A tyrosine on a helix of the target, a bacterial CoA-binding domain-containing protein, was the most distinctive residue of the site studied here. The site also held an adjacent arginine and lysine, and a largely hydrophobic helical stretch near the C-terminus. Against this surface, a script made successive changes to a nanobody, each time working from the best design so far, called the current lead. All structures and binding outcomes were computed, and none was measured.

Target sequence: MKEYTLVMGASENVQRYSNMAVRKLLNYNHKVKAFGNREGEINSVAITKDLIPYTDIDTITLYLNPTNQKPFYDYILGLNPRRVIFNPGTENRELQGKLKNAGIEYEEACTLVLLSINKY

Starting nanobody: QVQLQESGGGLVQPGGSLRLSCAASGDTSSIIRMGWYRQSPGKQRELVATILRSGSTYHVYSVKGRFTISRENAKNAWYLQMNSLKPEDTGVYYCHAEDINLTTSWGQGTQVTVSS

Structure prediction before any mutation:
């Protein structure tokens, strides 16, 4: 069963919204995987640089700008999540078109706000 | 520690306007999300509007187009401009802040009453 949220653009820097998102997801009892450009750890969640072929990702939440998303289009599509969330500053019509063609839902939203209002 | 103080509530006629203010003191550099909630008697506190440190805003549907959240970083303050007020907007309005550790702080609340 697909249960995990994959945070793409994760960072150990507590000032980054991606770090806050991992911590808030955990506080709301969501299962979390983290991917970023530096290996590390956030509250026992490892940040990997590897494109691991997970089979259990429900949601991908993006903290990568559109330029930095480009190398990961095939990876994101191949994970086949139920949905992809484009956080502020990450909106990408090109990827959204590919998601639509693949039948993958997407929304432009802030993950921190969705959690706060119980709409995650 | 962040402490929050609201002001600007009161009694207003339908169609009128109010501006709520929230002043923050203490460790204000740690605040990552600011906002306003409201509570009517017998109901749970509900989000009205929020603004992120990044500047992104969210307003619930019932107030969109009538209420505007804004902030003034130099004063560690944020505001809720409330226009075209309706009786259903009546309630206690609380400012809130979420910090980098995901800890929430609340003000004491200010009453807004919309009635003729």
């Amino acid at each position: 069963m697909k249960e995990y949220t994959l945070v793409m653009g994760a960072s150990e820097n507590v000032q980054r919204y991606s770090n806050m998102a991992v911590r808030k997801l955990l506080n709301y009892n969501h299962k979390v995987k983290a991917f970023g450009n530096r290996e590390g750890e956030i509250n026992s969640v490892a940040i990997t640089k590897d494109l691991i072929p997970y089979t259990d990702i429900d949601t991908i939440t993006l903290y990568l700008n559109p330029t930095n998303q480009k190398p990961f289009y095939d990876y994101i599509l191949g994970l086949n999540p139920r949905r992809v969330i484009f956080n502020p500053g990450t909106e990408n019509r090109e990827l959204q078109g590919k998601l639509k063609n693949a039948g993958i839902e997407y929304e432009e939203a802030c993950t921190l706000v969705l959690l706060s209002i119980n709409k995650y | 520690q962040v402490q929050l103080q609201e002001s600007g509530g009161g009694l207003v006629q339908p169609g009128g306007s109010l501006r709520l203010s929230c002043a923050a003191s203490g460790d204000t550099s740690s605040i990552i999300r600011m906002g306003w909630y409201r509570q009517s008697p017998g109901k749970q506190r509900e989000l009205v509007a929020t603004i992120l440190r990044s500047g992104s805003t969210y307003h619930v549907y019932s107030v969109k187009g009538r209420f505007t959240i804004s902030r003034e970083n130099a004063k560690n303050a944020w505001y809720l401009q409330m226009n075209s007020l309706k009786p259903e907007d009546t309630g206690v309005y609380y400012c809130h802040a979420e910090d980098i550790n995901l800890t929430t702080s609340w003000g004491q609340g200010t009453q807004v009453t919309v009635s003729s």

Residues were numbered sequentially along each chain, not by an antibody scheme. In the starting model, the backbones of binder Ile32, Arg53 and Ser54 hydrogen-bonded to the target's tyrosine, Tyr17. Binder Leu47, Thr50, Leu52 and Tyr58 lay along target Cys110, Val113 and Ile117. In CDR3, Glu98 formed a salt bridge with target Lys24, while Leu102 rested on target Arg23 and Lys24.

The first candidate combined I32Y in CDR1 with N101F in CDR3. Besides its backbone bond, Ile32 had packed against target Met20, whereas Asn101 had only grazed target Arg23. The pair was predicted to bind far worse. No reliable binding pose emerged, so there were no contacts to explain the loss, and neither change could be singled out.

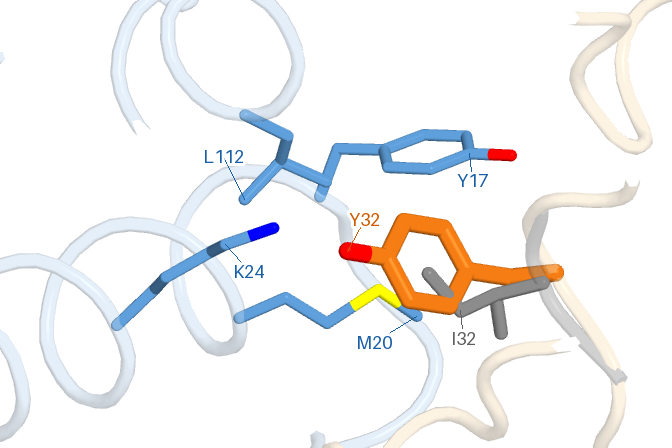
I32Y, laid onto the earlier design's pose near target Tyr17, Met20, Lys24 and Leu112, with the old side chain gray, the new one orange and target residues blue. Throughout, dashed lines are the polar contacts of just the one model drawn; the text counts only contacts that most of the models share.

S54D placed an acid in CDR2, where the serine's backbone had bonded to target Tyr17. Predicted binding was essentially unchanged, and the starting design stayed. Asp54 packed against Tyr17 in place of the hydrogen bond, apparently an even exchange.

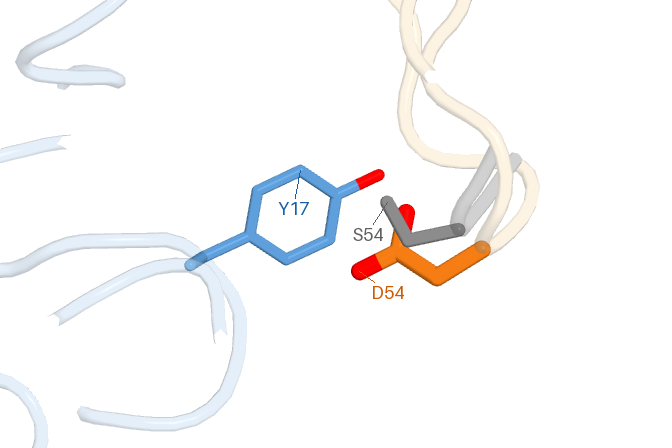
S54D beside target Tyr17.

I100Q altered a CDR3 residue that lay against target Val14 and Gln15 and bonded through its backbone to target Arg23. By the model, this candidate was much less likely to bind. It could not be placed on the target with confidence, although one plausible reading was that the position needed a hydrophobic side chain.

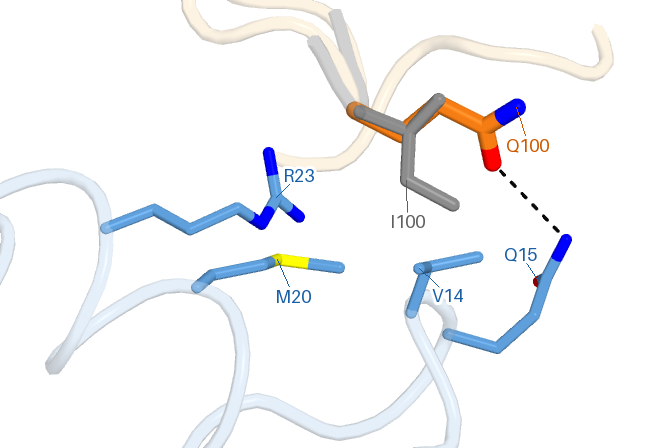
I100Q with target Val14, Gln15, Met20 and Arg23.

T104N, further along CDR3, replaced a threonine that had no consistent contact with the target. The change was predicted to boost binding greatly, and the candidate became the current lead. Asn104 made no lasting contact either, so the interface did not explain the gain. An effect on the conformation of the loop was possible.

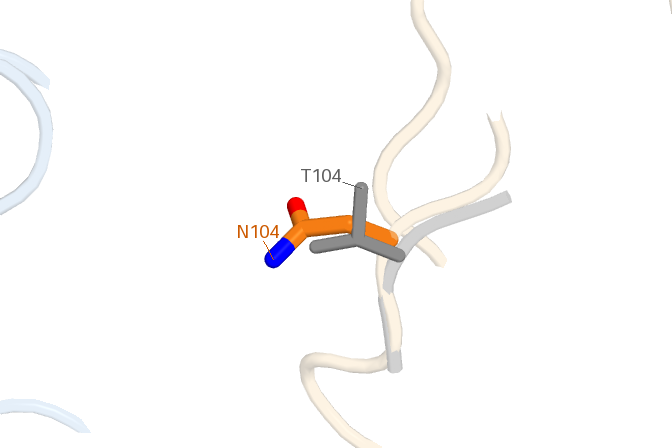
T104N, with no target residue near enough to be drawn.

With Asn104 in place, R33M removed a CDR1 arginine that hydrogen-bonded to target Ser116 but sat near the like charge of target Lys24. The candidate was predicted to bind about as well as the current lead and was not kept. Met33 packed against target Leu112 and Val113, and binder Ser54 settled against target Tyr17, but binder Ile32 lost its backbone bond to that tyrosine. Better packing and less repulsion may have balanced the lost hydrogen bonds.

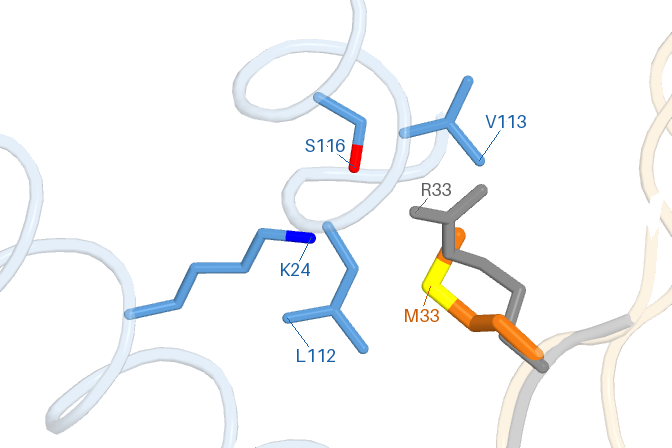
R33M among target Lys24, Leu112, Val113 and Ser116.

S54D was then tried on the current lead, in which Ser54 only brushed target Tyr17. Here it was predicted to diminish binding. Asp54 both packed against Tyr17 and bonded to it through the backbone, so the contacts did not account for the decline. Partly burying a carboxylate may have carried a cost that varied with the surrounding design.

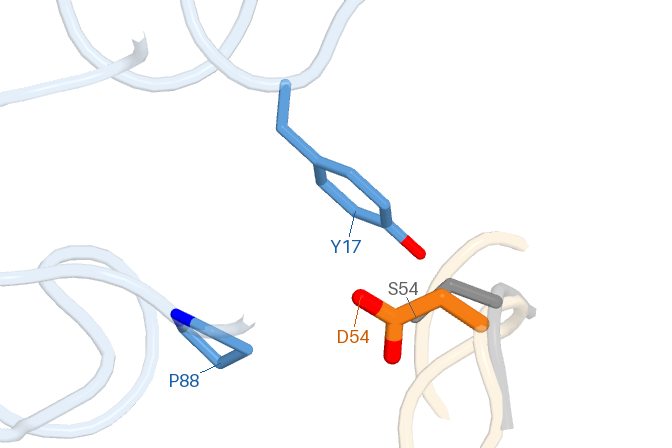
S54D with target Tyr17 and Pro88.

The next candidate paired I32Y with Y58H in CDR2. Ile32 had contacted target Tyr17 and Met20, and Tyr58 had covered target Val113 and Ile117. The model rated it far less likely to bind and gave no dependable pose. Tyr32 was common to this candidate and the first, but the accompanying change in each left the cause open.

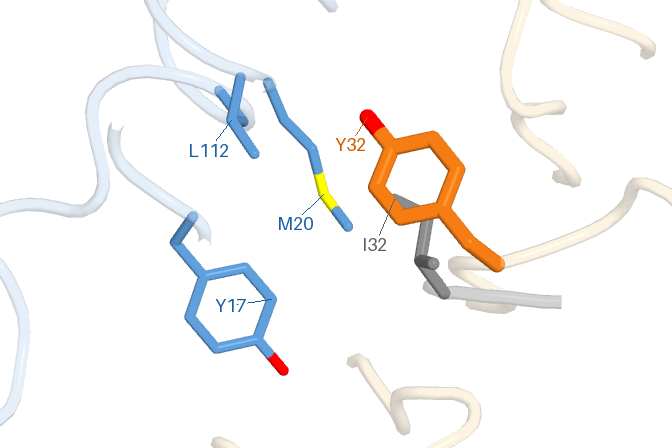
I32Y near target Tyr17, Met20 and Leu112.

R53Y replaced a CDR2 arginine that hydrogen-bonded to both the side chain and the backbone of target Gln15, while its own backbone bonded to target Tyr17. Predicted binding diminished sharply. Tyr53 kept only the backbone bond, which suggested that the rigid ring had given up the polar contacts with Gln15 and supplied nothing in return.

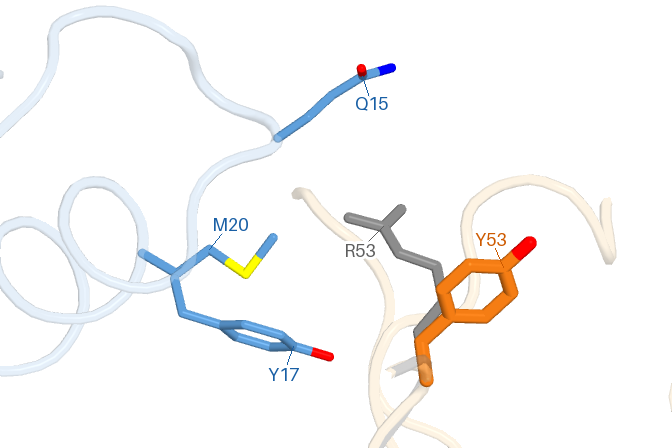
R53Y with target Gln15, Tyr17 and Met20.

R53L put an aliphatic side chain in place of the same arginine and its links to target Gln15 and Tyr17. This candidate was predicted to bind worse. Leu53 made only glancing contact with Tyr17, although binder Ile32 now packed against that ring. The added packing probably could not repay the missing hydrogen bonds.

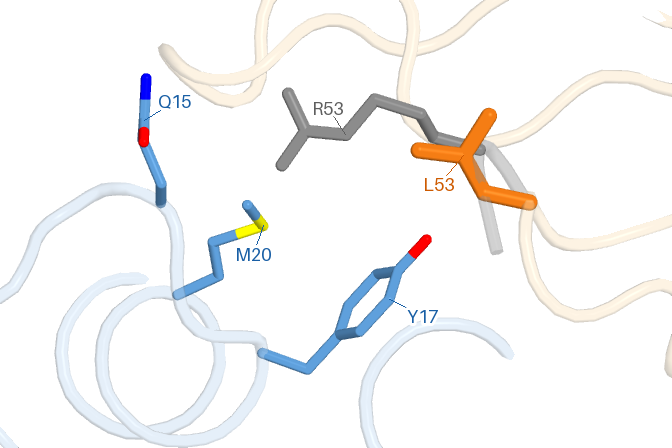
R53L with target Gln15, Tyr17 and Met20.

R53V exchanged the arginine, still bonded to target Gln15 and Tyr17, for a shorter, branched residue. The result was less likely to bind, by the model. Val53 preserved the backbone bond to Tyr17 but, like leucine, had no polar side-chain group with which to make up for those to Gln15.

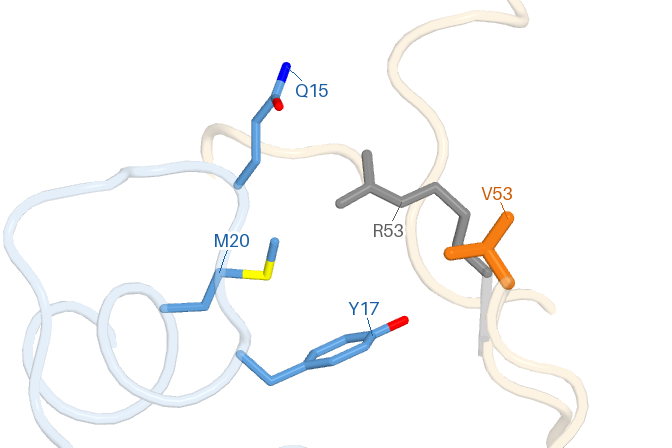
R53V with target Gln15, Tyr17 and Met20.

I32Y and R33M were next made together. Ile32 had touched target Tyr17 and Met20, and Arg33 had bonded to target Ser116 close to Lys24. The combination was predicted to bind better and became the current lead. Tyr32 packed against target Tyr17, Met20 and Leu112 and hydrogen-bonded to Lys24, while Met33 met target Leu112 and Val113. Binder Ile100 shifted from target Val14 and Gln15 to Met20, binder Ser54 gained packing with target Tyr17, and binder Leu52 left target Cys110. Since R33M alone had been neutral, and both candidates with Tyr32 beside Arg33 had fared badly, the tyrosine may have been useful only once the arginine was gone.

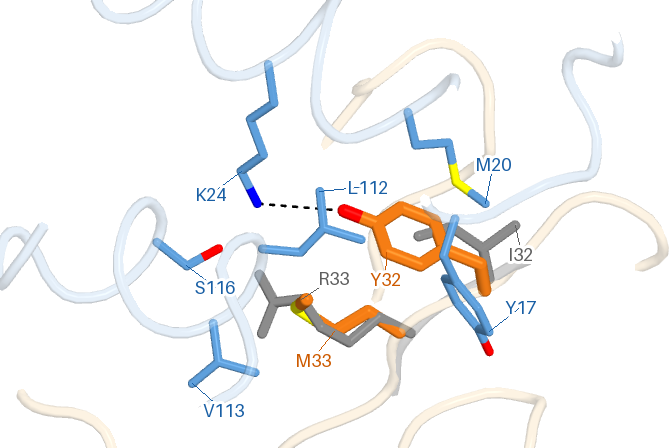
I32Y and R33M among target Tyr17, Met20, Lys24, Leu112, Val113 and Ser116.

Y58H and N101F followed, at positions where Tyr58 rested on target Val113 and Asn101 skimmed target Arg23. They made no appreciable difference to predicted binding and were not adopted. His58 and Phe101 reproduced the old contacts. Their tolerance here supported the inference that the earlier lost poses had arisen from placing Tyr32 next to Arg33.

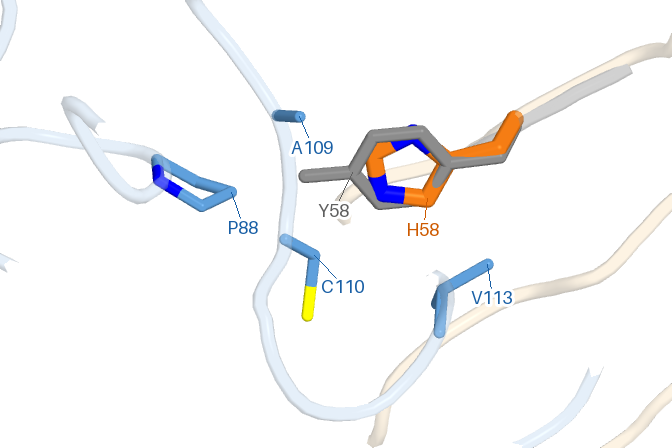
Y58H with target Pro88, Ala109, Cys110 and Val113.

Another candidate joined M33I to S56A in CDR2. Met33 had lain against target Leu112 and Val113, and Ser56 against target Pro88. Together the changes were predicted to diminish binding. Ala56 still reached Pro88, but Ile33 retained only Leu112. Binder Tyr32 traded target Lys24 and Leu112 for Gln15 and a backbone bond to Tyr17, and binder Arg53 lost its bond to the Gln15 backbone. The branched isoleucine may have displaced its neighbor, although the two changes were not separated here.

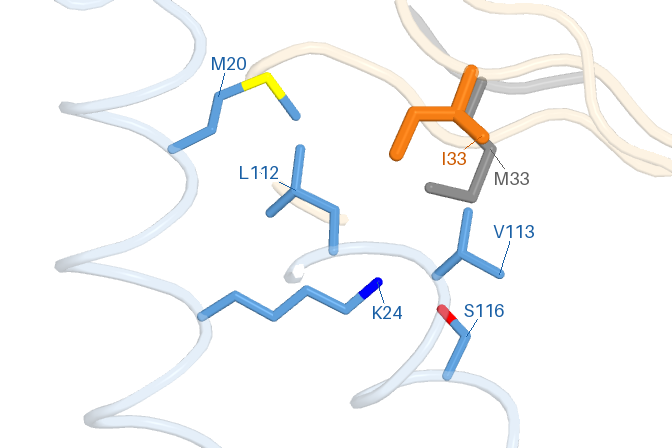
M33I among target Met20, Lys24, Leu112, Val113 and Ser116.

L52Q and I100W altered residues that packed against target Tyr17 and Met20, respectively. By the model, this candidate was less likely to bind. Both new residues kept those contacts, Trp100 added target Gln15, and binder Tyr58 regained target Ile117. However, binder Met33 came away from target Leu112 and Val113, and binder Thr50 from Val113. Either the bulky indole or the polar glutamine could have loosened the fit along the hydrophobic helix.

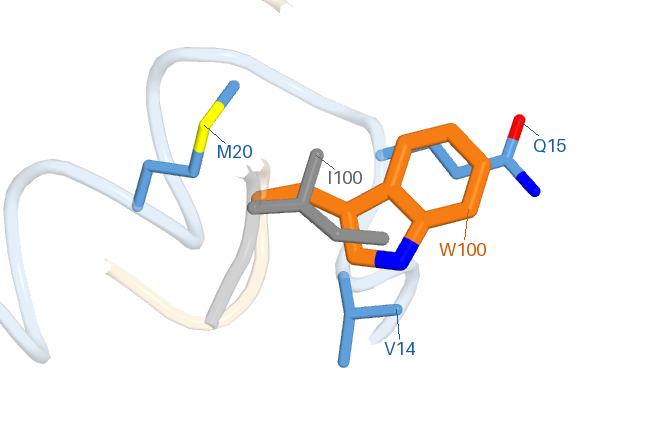
I100W with target Val14, Gln15 and Met20.

R53S and Y58I shortened two CDR2 side chains, the arginine bonded to target Gln15 and Tyr17 and the tyrosine lying on target Val113. The pair was predicted to boost binding and was carried forward as the current lead. Ser53 kept the backbone bond to Tyr17 and added one from its side chain, whereas Ile58 only brushed target Cys110 and Val113. Tyr37 of the binder's framework came against target Ile117, though binder Tyr32 lost its bond to target Lys24 and binder Met33 its hydrophobic packing. Unlike the earlier replacements for Arg53, serine offered a new hydrogen bond in exchange for those to Gln15. This was a plausible source of the gain, but Ile58 may equally have contributed.

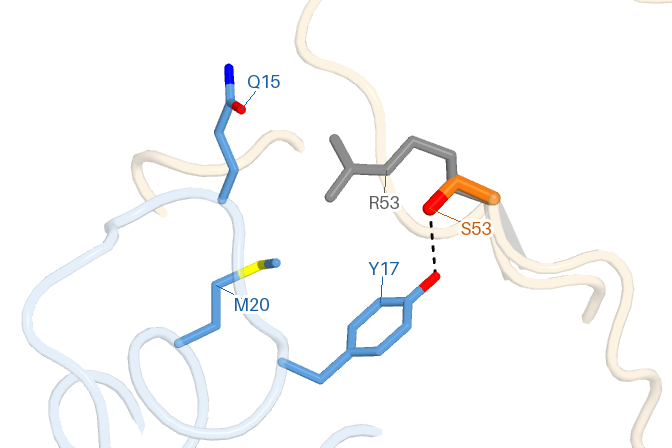
R53S with target Gln15, Tyr17 and Met20.

L102R changed the CDR3 leucine that lay across target Arg23 and Lys24. The candidate was predicted to bind much worse. Arg102 packed against target Lys24 and Asn27 but brought its positive charge close to Arg23, making repulsion the likely cause.

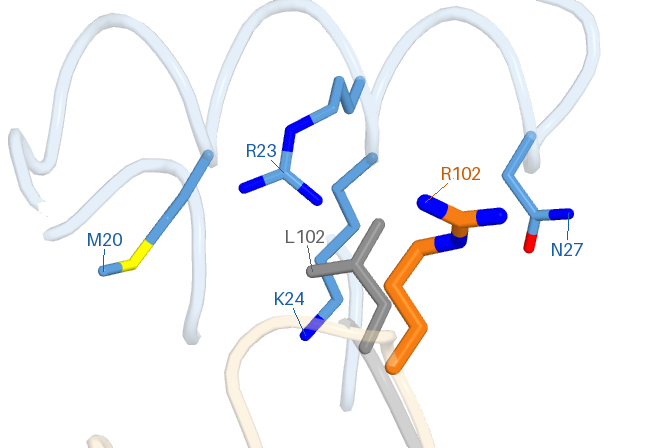
L102R with target Met20, Arg23, Lys24 and Asn27.

S56A was then made alone, removing the hydroxyl from the serine that touched target Pro88. Predicted binding held level, and the current lead kept its serine. Ala56 packed against Pro88 as before, so the hydroxyl seemed dispensable, and M33I became the likelier cause of the earlier paired loss.

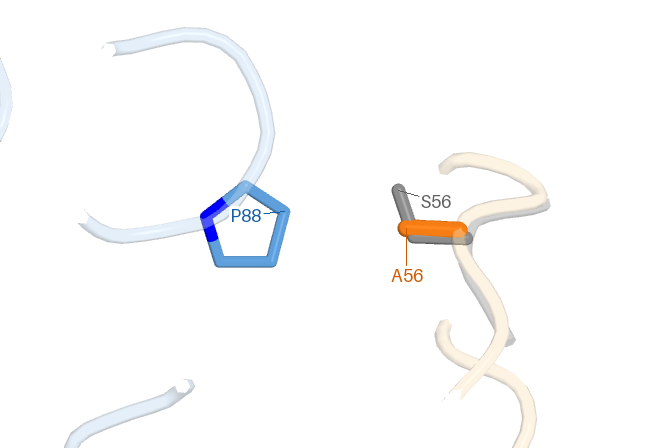
S56A beside target Pro88.

L52I and L102I swapped two leucines for their isomer. Leu52 had been in marginal contact with target Tyr17 and Cys110, while Leu102 had rested on target Arg23 and Lys24. The model judged the result far less likely to bind. Ile52 packed against Cys110 and binder Met33 recovered target Leu112 and Val113, but Ile102 reached only Lys24. Lost packing against Arg23, also seen with L102R, was a possible reason, although an effect of Ile52 could not be excluded.

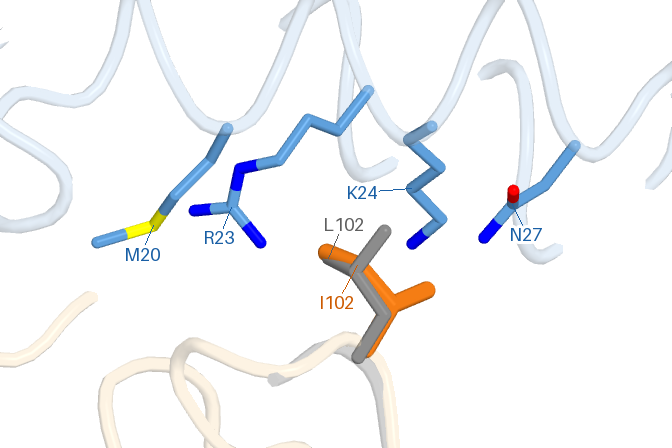
L102I with target Met20, Arg23, Lys24 and Asn27.

Y32I restored the original residue where the tyrosine had packed against target Tyr17, Met20 and Leu112. The reversion was predicted to bind worse. Ile32 touched only Met20, and packing gained by binder Met33, Leu52 and Ile100 evidently did not compensate. This single change indicated that the tyrosine itself contributed, probably because its ring spanned both helical parts of the site.

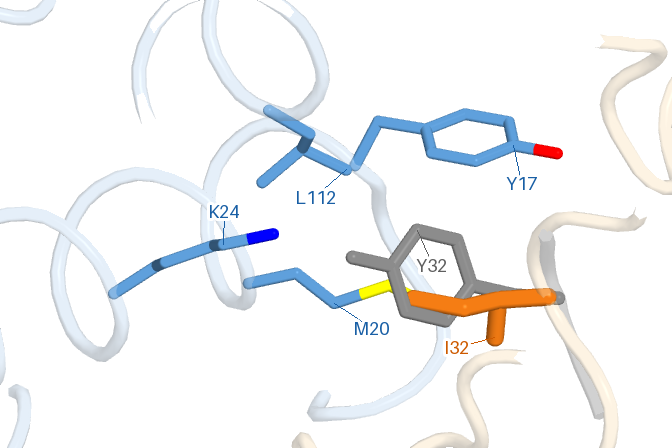
Y32I among target Tyr17, Met20, Lys24 and Leu112.

The best design overall therefore carried I32Y, R33M, R53S, Y58I and T104N. It was predicted to bind far better than the starting nanobody, and its interface was modelled with confidence.

Final nanobody: QVQLQESGGGLVQPGGSLRLSCAASGDTSSIYMMGWYRQSPGKQRELVATILSSGSTIHVYSVKGRFTISRENAKNAWYLQMNSLKPEDTGVYYCHAEDINLTNSWGQGTQVTVSS

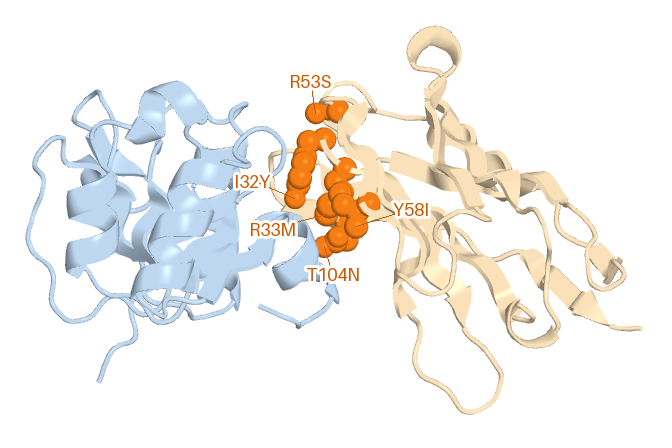
The whole final complex, with the target pale blue, the binder pale orange and the side chains that differ from the start as orange spheres.

Taken together, the predictions favored a binder that surrounded target Tyr17 with packing and hydrogen bonds. This meant a tyrosine at binder position 32, reaching also to target Met20 and Leu112, with methionine beside it at 33. It also meant a side chain at 53 that hydrogen-bonded to the target, as serine and arginine did, and small, uncharged residues at 54 and 56. Target Arg23 and Lys24 were best met by binder Glu98, Ile100 and Leu102, which supplied an opposite charge, a backbone bond and aliphatic packing. Binder Tyr37, Leu47 and Thr50 covered target Val113 and Ile117, while position 58 appeared more permissive. Asparagine was strongly favored at 104 for reasons the contacts did not reveal.

The predictions argued against a positive charge at binder position 102, glutamine at 100, aspartate at 54, and aliphatic or aromatic residues at 53. Less certainly, because the evidence came from paired changes, they also disfavored isoleucine at 33 or 102, and Tyr32 with Arg33 left beside it.